# Fitting a nanobody to an anti-sigma factor antagonist

The binding site on this anti-sigma factor antagonist from Ichthyocystis posed two chemical problems side by side. Its helices presented leucine, isoleucine, valine and phenylalanine, oily side chains that are favorable to bury. Next to them lay serines, charged residues and exposed backbone, which generally need new hydrogen-bond partners when a binder displaces their water.

Target sequence: MGWTEGIEDGAYVVHLSDRLDGASASDFERVVTLVADGNHTKVILDMSDLMYISSAGLRVILLLGKKVRSMKGVLVLAALSNMVHEIFDVSGFLSLFPIANNLEEAKKICSDDGE

Starting nanobody: QVQLVESGGGLVQAGGSLRLSCAASGSIEGVLRPGWYRQAPGKQRELVAAIYIYGKPQYADSVKGRFTISRDNAKNTVYLQMNSLKPGDTAVYYCNLLFLTDDGIEQYWGQGTQVTVSS

The two are predicted to dock like this:
């Protein structure tokens, strides 16, 4: 499974890699628990190394977004590959969350949004 | 492979209504974007309406307020309710489904159903 997490400049950053598909999506659901238990209200998904996402992956990101919204936070998606961007576009996902071109832009969104 | 069968087209007077159906041979629960397109003679195929799995329905400006797209996952069917029809709505209407597989996005098209609106 290709994800790591940590605090970077006041935001909870999750770095995705490889594929977020049926096999890896259930493991990724643990991030929802980590966000809730840590009371993280500024969350960034860094997708710069994410090569593909399936329907199961989209559903888990939606679940995470709903959790963060319930905590009055913001979830920012950053650095989408062309393939992931196309999937988000045709699924309507682009309109659900702030999209940043890179991690640094995403961090600025989190800082400006909640300060 | 998914087969799509459109129905509900026909001849109708201006101001009338039609309901198009698109029945899929398999589950549409994971379909990213059910959509209806249309093509009039000599024109490019254009998007009429789409339901994004994670977004708001989208409509062409020319049909907003008159057409409604919906889906019934239990029946594996997508609908287009067309009210207040105008002669300019005359076209072949095509159902289009986008599926997300492990290898990419796959598109499926129906064969089309003719809608003719007389003045």

All structures and binding effects here were computed, not measured, and may be mistaken. Residues are numbered sequentially along each chain, without an antibody numbering scheme. Each mutant was made from, and compared with, the best design so far, called the incumbent.

## CDR2 and the hydrophobic helices

The mutant Y54F/T101R came out behind the starting design in the prediction. Originally, Tyr54 in the binder's second binding loop, CDR2, lay against target Leu58, Leu62, Phe93 and Leu96, while the backbone of binder Thr101 hydrogen-bonded to target Tyr52. The mutant could not be placed reliably, so its contacts offered no explanation.

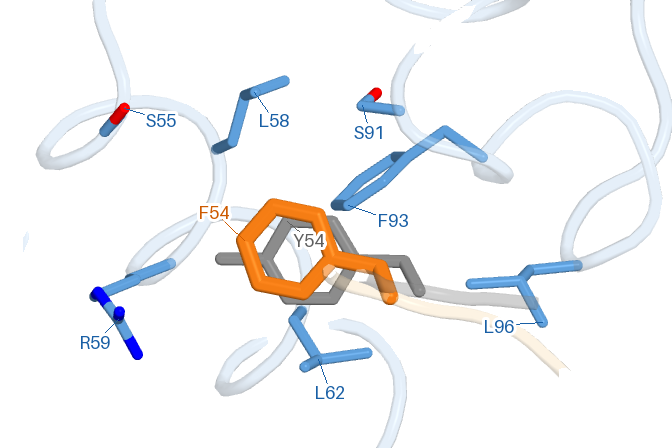
Y54F near target Leu58, Leu62, Phe93 and Leu96, with the old side chain gray, the new one orange and target residues blue. Each close-up shows one of several predicted models, with close polar atoms joined by dashes; the text goes by what most predictions agree on, which may be fewer bonds.

Y54F alone was a large predicted loss. The substitution removed only a hydroxyl from the ring resting on that hydrophobic patch, yet the binding geometry again became uncertain. The starting design remained the incumbent.

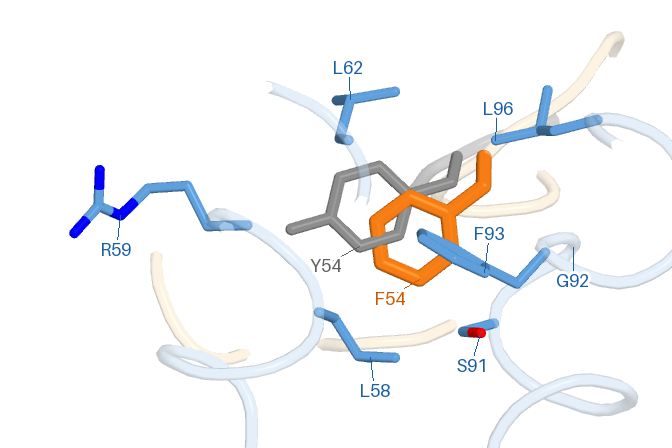
Y54F laid onto the earlier design's pose, beside target Leu58, Leu62 and Phe93.

## CDR1 and its neighbors

G30D/Y52A was predicted to be helpful and became the incumbent. Binder Gly30 had only grazed target Ser55, whereas Asp30 hydrogen-bonded to it. Binder Tyr52 had covered target Val90, Ser91 and Gly92, but the smaller alanine reached only Ser91, and binder Gly104 lost its backbone bond to target Tyr52. Neither substitution was tried alone, so the credit could not be assigned.

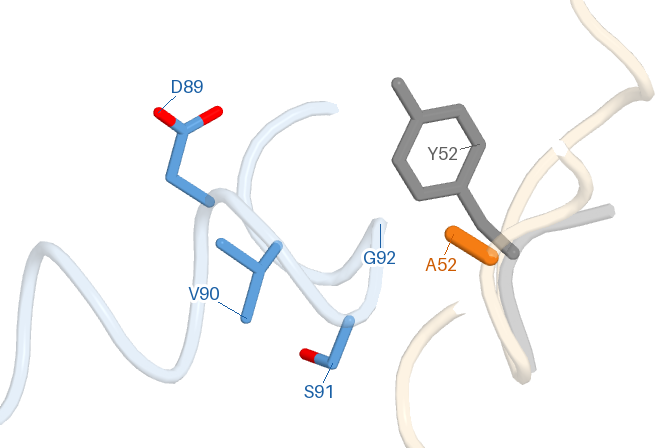
Y52A beside target Asp89, Val90, Ser91 and Gly92.

L32I brought a predicted gain and was carried forward. Leucine had touched target Val90 and Ser91, while isoleucine kept only Ser91. Elsewhere, binder Leu100 gained packing and backbone hydrogen bonds with target Ser55, and binder Ile105 left target Glu86 and Val90. Branching closer to the backbone may have let the loops settle differently.

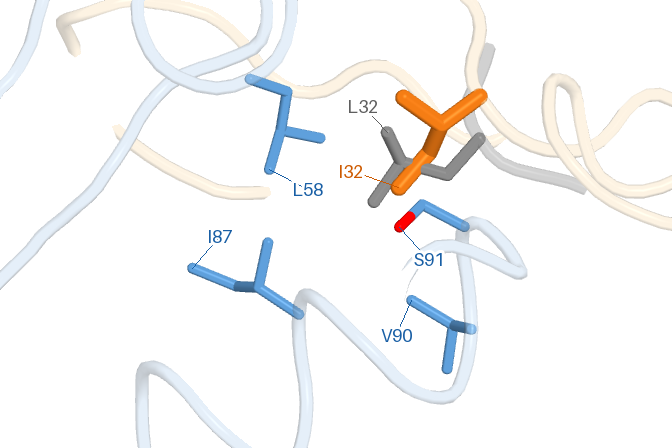
L32I among target Leu58, Ile87, Val90 and Ser91.

D30S was predicted to destabilize the complex. In the incumbent, binder Asp30 hydrogen-bonded to target Ser55, rested against it and formed a salt bridge with target Arg59. Serine preserved just the hydrogen bond. Although binder Glu29 gained a backbone bond to Arg59, the result suggested that a negative charge suited this spot, and Asp30 stayed.

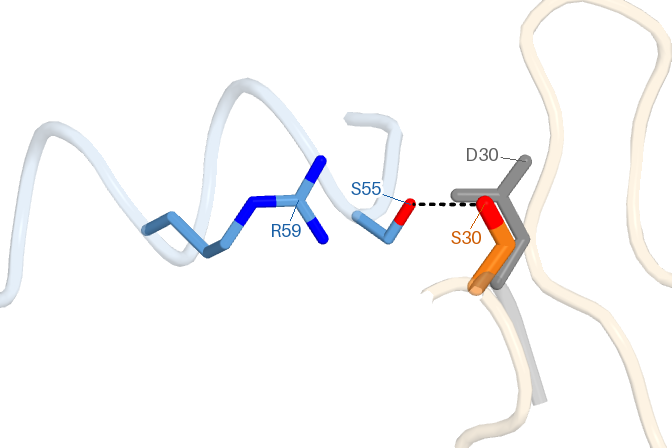
D30S with target Ser55 and Arg59.

## CDR3 at the start of a helix

L100N came out ahead in the prediction and joined the incumbent. Binder Leu100 had leaned on target Tyr52, Ser54, Ser55, Leu58 and Ile87. Asparagine gave up some of that packing but kept the backbone bonds to Ser55, and it added hydrogen bonds to target Tyr52 and the backbone of target Ile53 and Ser55. Its amide probably satisfied polar groups where the target's loop entered a helix, something leucine's side chain could not do. Binder Ile32 also picked up target Val90.

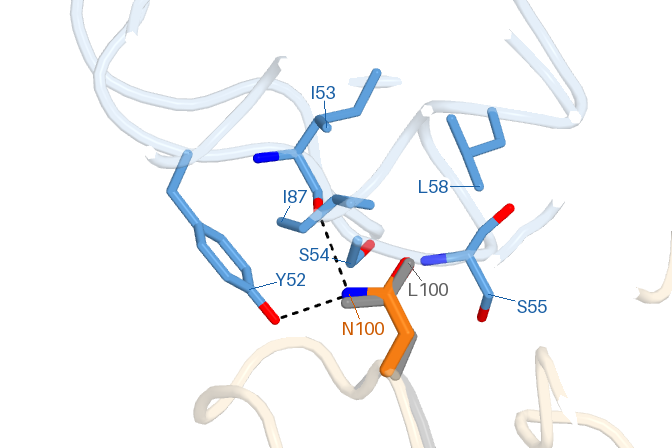
L100N beside target Tyr52, Ile53, Ser54 and Ser55.

## Around target Val90 and Phe93

R33V/L98Q was predicted to be strongly damaging. Valine settled against target Val90, which binder Arg33 had scarcely reached, while glutamine largely surrendered Leu98's contact with the same residue. The backbone of binder Asn100 also lost its bonds to target Ser55. A polar amide may have been a poor neighbor for Val90, though either substitution could have been responsible.

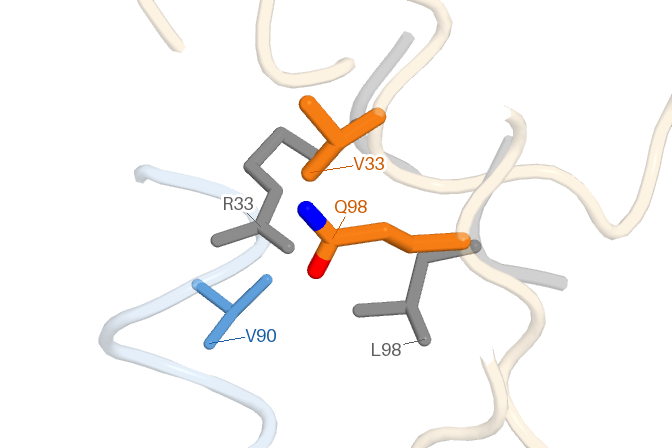
R33V/L98Q around target Val90.

Y54D/D103L fell far behind in the prediction. Binder Tyr54 had spanned the hydrophobic patch, whereas Asp103 only brushed target Arg19. No dependable structure emerged for the mutant. Putting a carboxylate among leucines was a plausible cost, but its effect was not isolated.

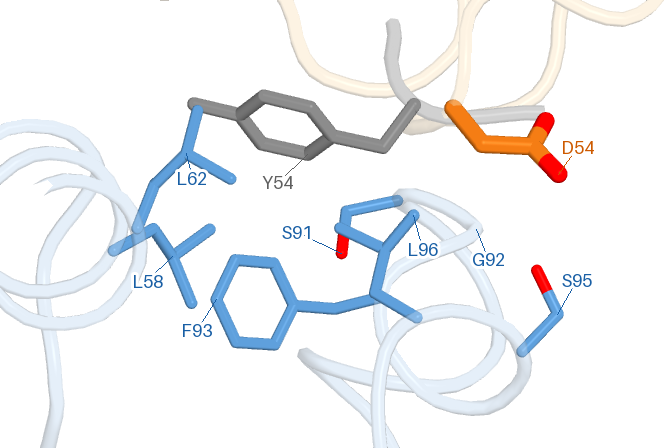
Y54D laid onto the earlier design's pose, near target Leu58, Leu62, Phe93 and Leu96.

Y54F, repeated on this incumbent, produced a large predicted loss. Phenylalanine retained all of tyrosine's contacts and added target Arg59, so the local contacts did not explain the hydroxyl's value. Farther away, binder Asn100 lost its hydrogen bonds to target Ser55, hinting at a shift in how the nanobody sat.

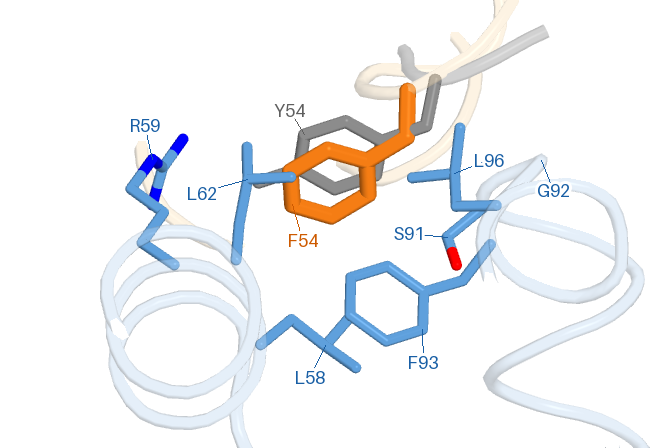
Y54F among target Leu58, Arg59, Leu62, Phe93 and Leu96.

Y54R was predicted to destabilize the complex severely. Arginine kept the backbone bond to target Ser91 and still reached Leu62, Gly92, Phe93 and Leu96, but no longer nestled against Leu58 or Ser91. A flexible, charged chain was probably a poor replacement for a flat ring on this oily surface.

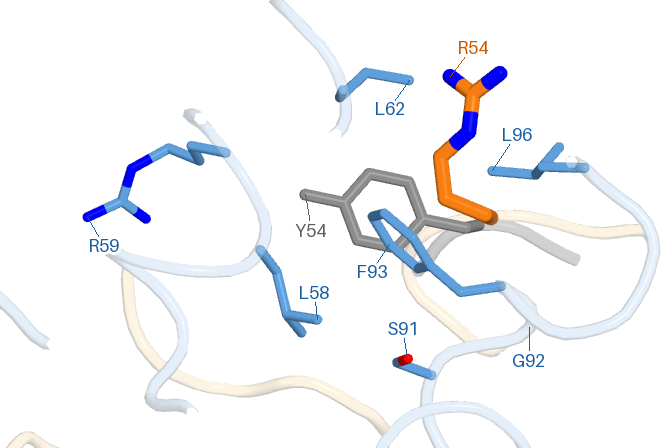
Y54R with target Leu58, Leu62, Ser91 and Phe93.

## CDR3 and the polar loops

D102S came out far behind in the prediction. Binder Asp102 had hydrogen-bonded to target Ser54 and the backbone of Gly22, and its own backbone bonded to target Arg19, all despite the nearby negative charge of target Asp21. Serine merely rested on target Tyr52, perhaps too short to hold that network together. Binder Asn100's backbone bonds to target Ser55 disappeared as well.

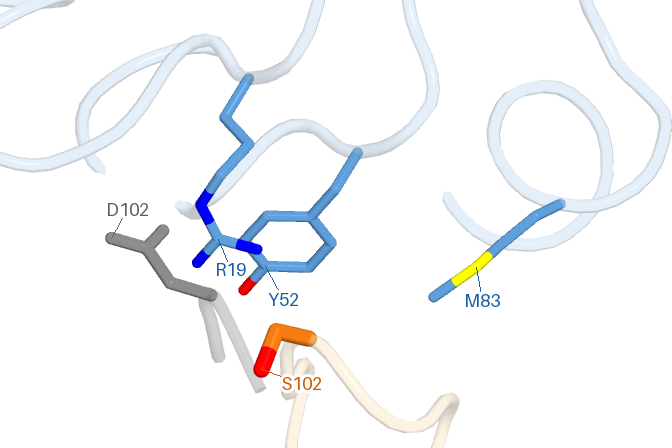
D102S near target Arg19, Tyr52 and Met83, with the old binder laid onto the new pose.

D102Y was predicted to be very harmful. The ring lay against target Arg19 and Tyr52, but aspartate's hydrogen bonds were gone, and binder Asn100's backbone again let go of target Ser55. Aromatic packing apparently could not replace well-placed polar contacts.

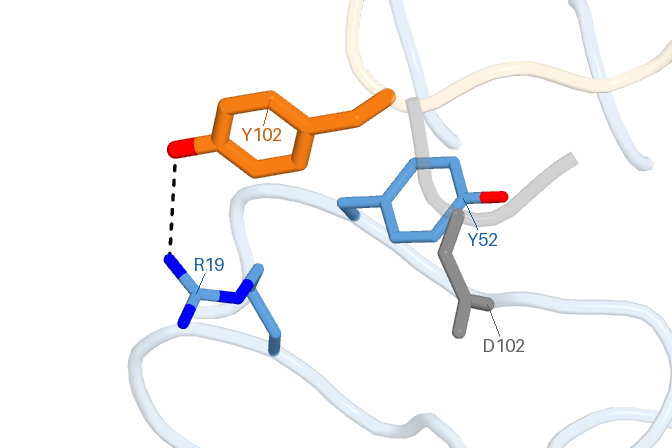
D102Y beside target Arg19 and Tyr52, with the old binder laid onto the new pose.

## Across the helical face and its polar rim

R33N/D103K gave a large predicted loss. Both original binder residues had made only glancing contact. Asn33 hydrogen-bonded to the backbone of target Val90, Lys103 skimmed target Met83, and binder Asp102 gained a salt bridge with target Arg19. Those additions may have been outweighed by the loss of binder Asn100's backbone bonds to target Ser55, and the two substitutions' effects could not be separated.

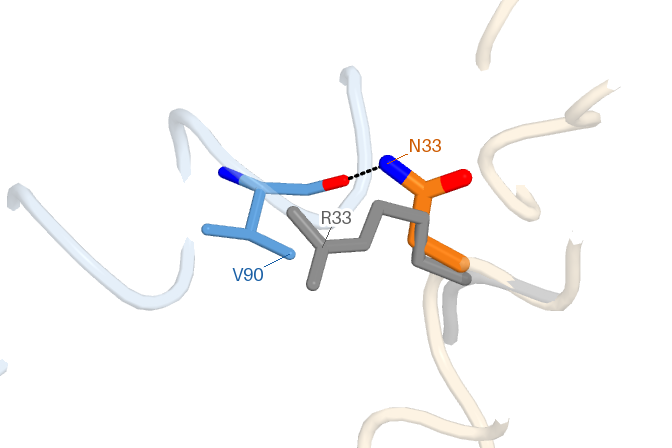
R33N next to target Val90.

Y54I was predicted to be highly damaging. Like arginine, isoleucine lost the packing against target Leu58 and Ser91 while keeping the rest of the patch. Binder Ile32 also slipped off Ser91, and Asn100's backbone released target Ser55. Hydrophobic character alone seemed insufficient here.

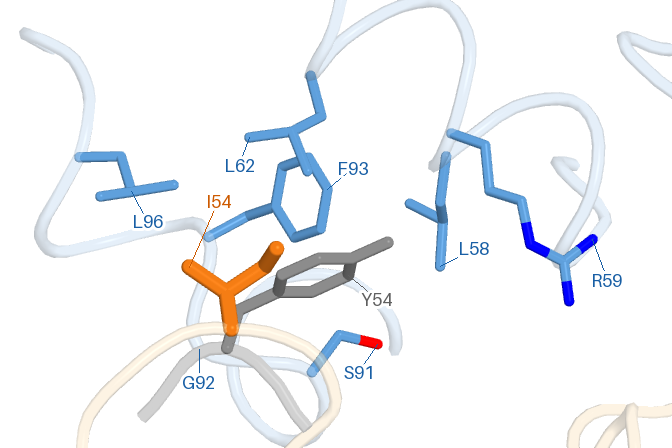
Y54I among target Leu58, Leu62, Ser91 and Phe93.

With N100S, the design dropped far behind in the prediction. Serine still bonded to the backbone of target Ile53, reached target Tyr52 through its own backbone and touched Ile87, but asparagine's bonds to target Ser55 all vanished. Binder Asp102 also lost its bond to target Ser54. A short hydroxyl probably could not bridge the partners that an amide had.

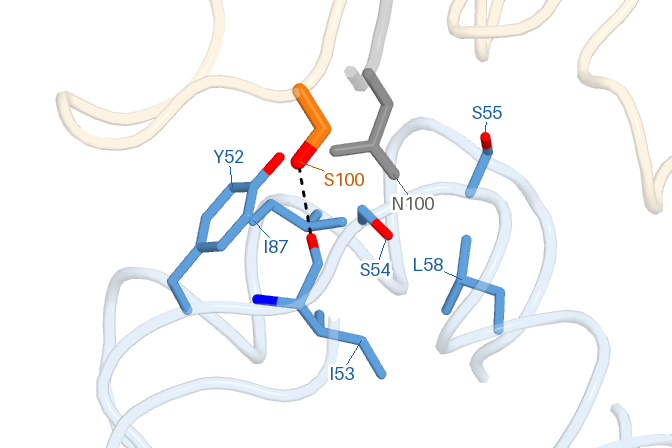
N100S with target Tyr52, Ile53, Ser55 and Ile87.

Y54F/D102E was predicted to destabilize the complex greatly. Phenylalanine gained target Arg59 and lost Leu96. Glutamate formed a salt bridge with target Arg19, but stayed near Asp21 and lacked aspartate's bonds to target Gly22 and Ser54. Because Y54F alone had been a large predicted loss, glutamate's own effect remained unclear.

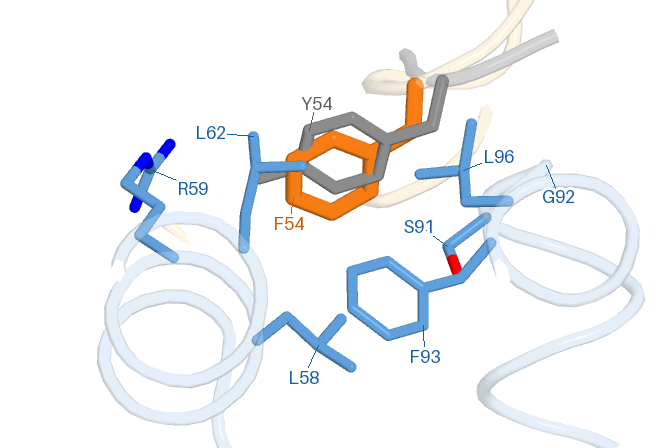
Y54F near target Leu58, Arg59, Leu62 and Leu96.

For D102K, the outcome was a large predicted loss. Lysine removed the like-charge pairing with target Asp21, but only leaned on target Tyr52 and reproduced none of aspartate's hydrogen bonds. Binder Asn100 lost its bond to that tyrosine too. The polar network appeared to matter more than relief from repulsion.

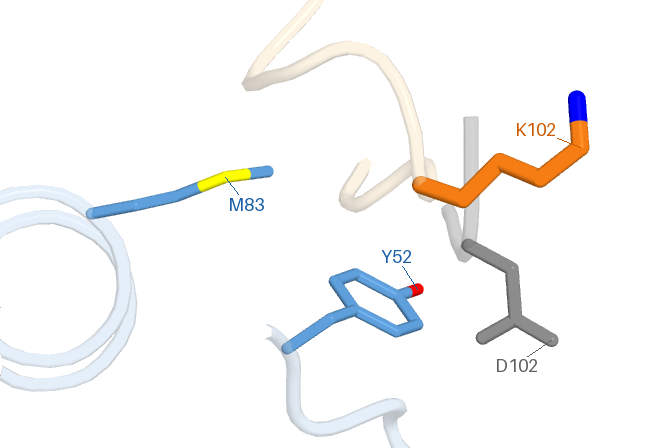
D102K near target Tyr52 and Met83, with the old binder laid onto the new pose.

## The whole interface

The best design overall carried G30D/L32I/Y52A/L100N. It came out far ahead of the start in the prediction, with a confidently modelled interface.

Final nanobody: QVQLVESGGGLVQAGGSLRLSCAASGSIEDVIRPGWYRQAPGKQRELVAAIAIYGKPQYADSVKGRFTISRDNAKNTVYLQMNSLKPGDTAVYYCNLLFNTDDGIEQYWGQGTQVTVSS

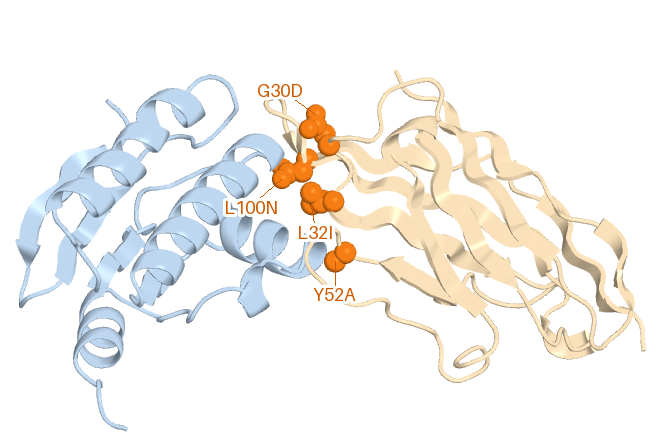
The final complex, with the target pale blue, the binder pale orange and side chains that differ from the start as orange spheres.

The predictions favored an aromatic anchor paired with a precisely fitted polar loop. The anchor was binder Tyr54, spread over target Leu58, Leu62, Phe93 and Leu96 and tied by its backbone to Ser91. In CDR3, they favored the amide of Asn100 against target Tyr52 through Ser55, and the short carboxylate of Asp102 between target Gly22 and Ser54. Support came from binder Ile32 and Leu98 beside target Val90, and from an acidic CDR1, where Asp30 bonded to target Ser55 and Glu29 ultimately paired with target Arg59.

The predictions disfavored every replacement tried for binder Tyr54, even phenylalanine, along with serine at binder position 100 and serine, tyrosine or lysine at 102. They also warned against trading the backbone bonds between binder Asn100 and target Ser55 for extra packing or a salt bridge elsewhere, since every mutant that lost those bonds came out far behind.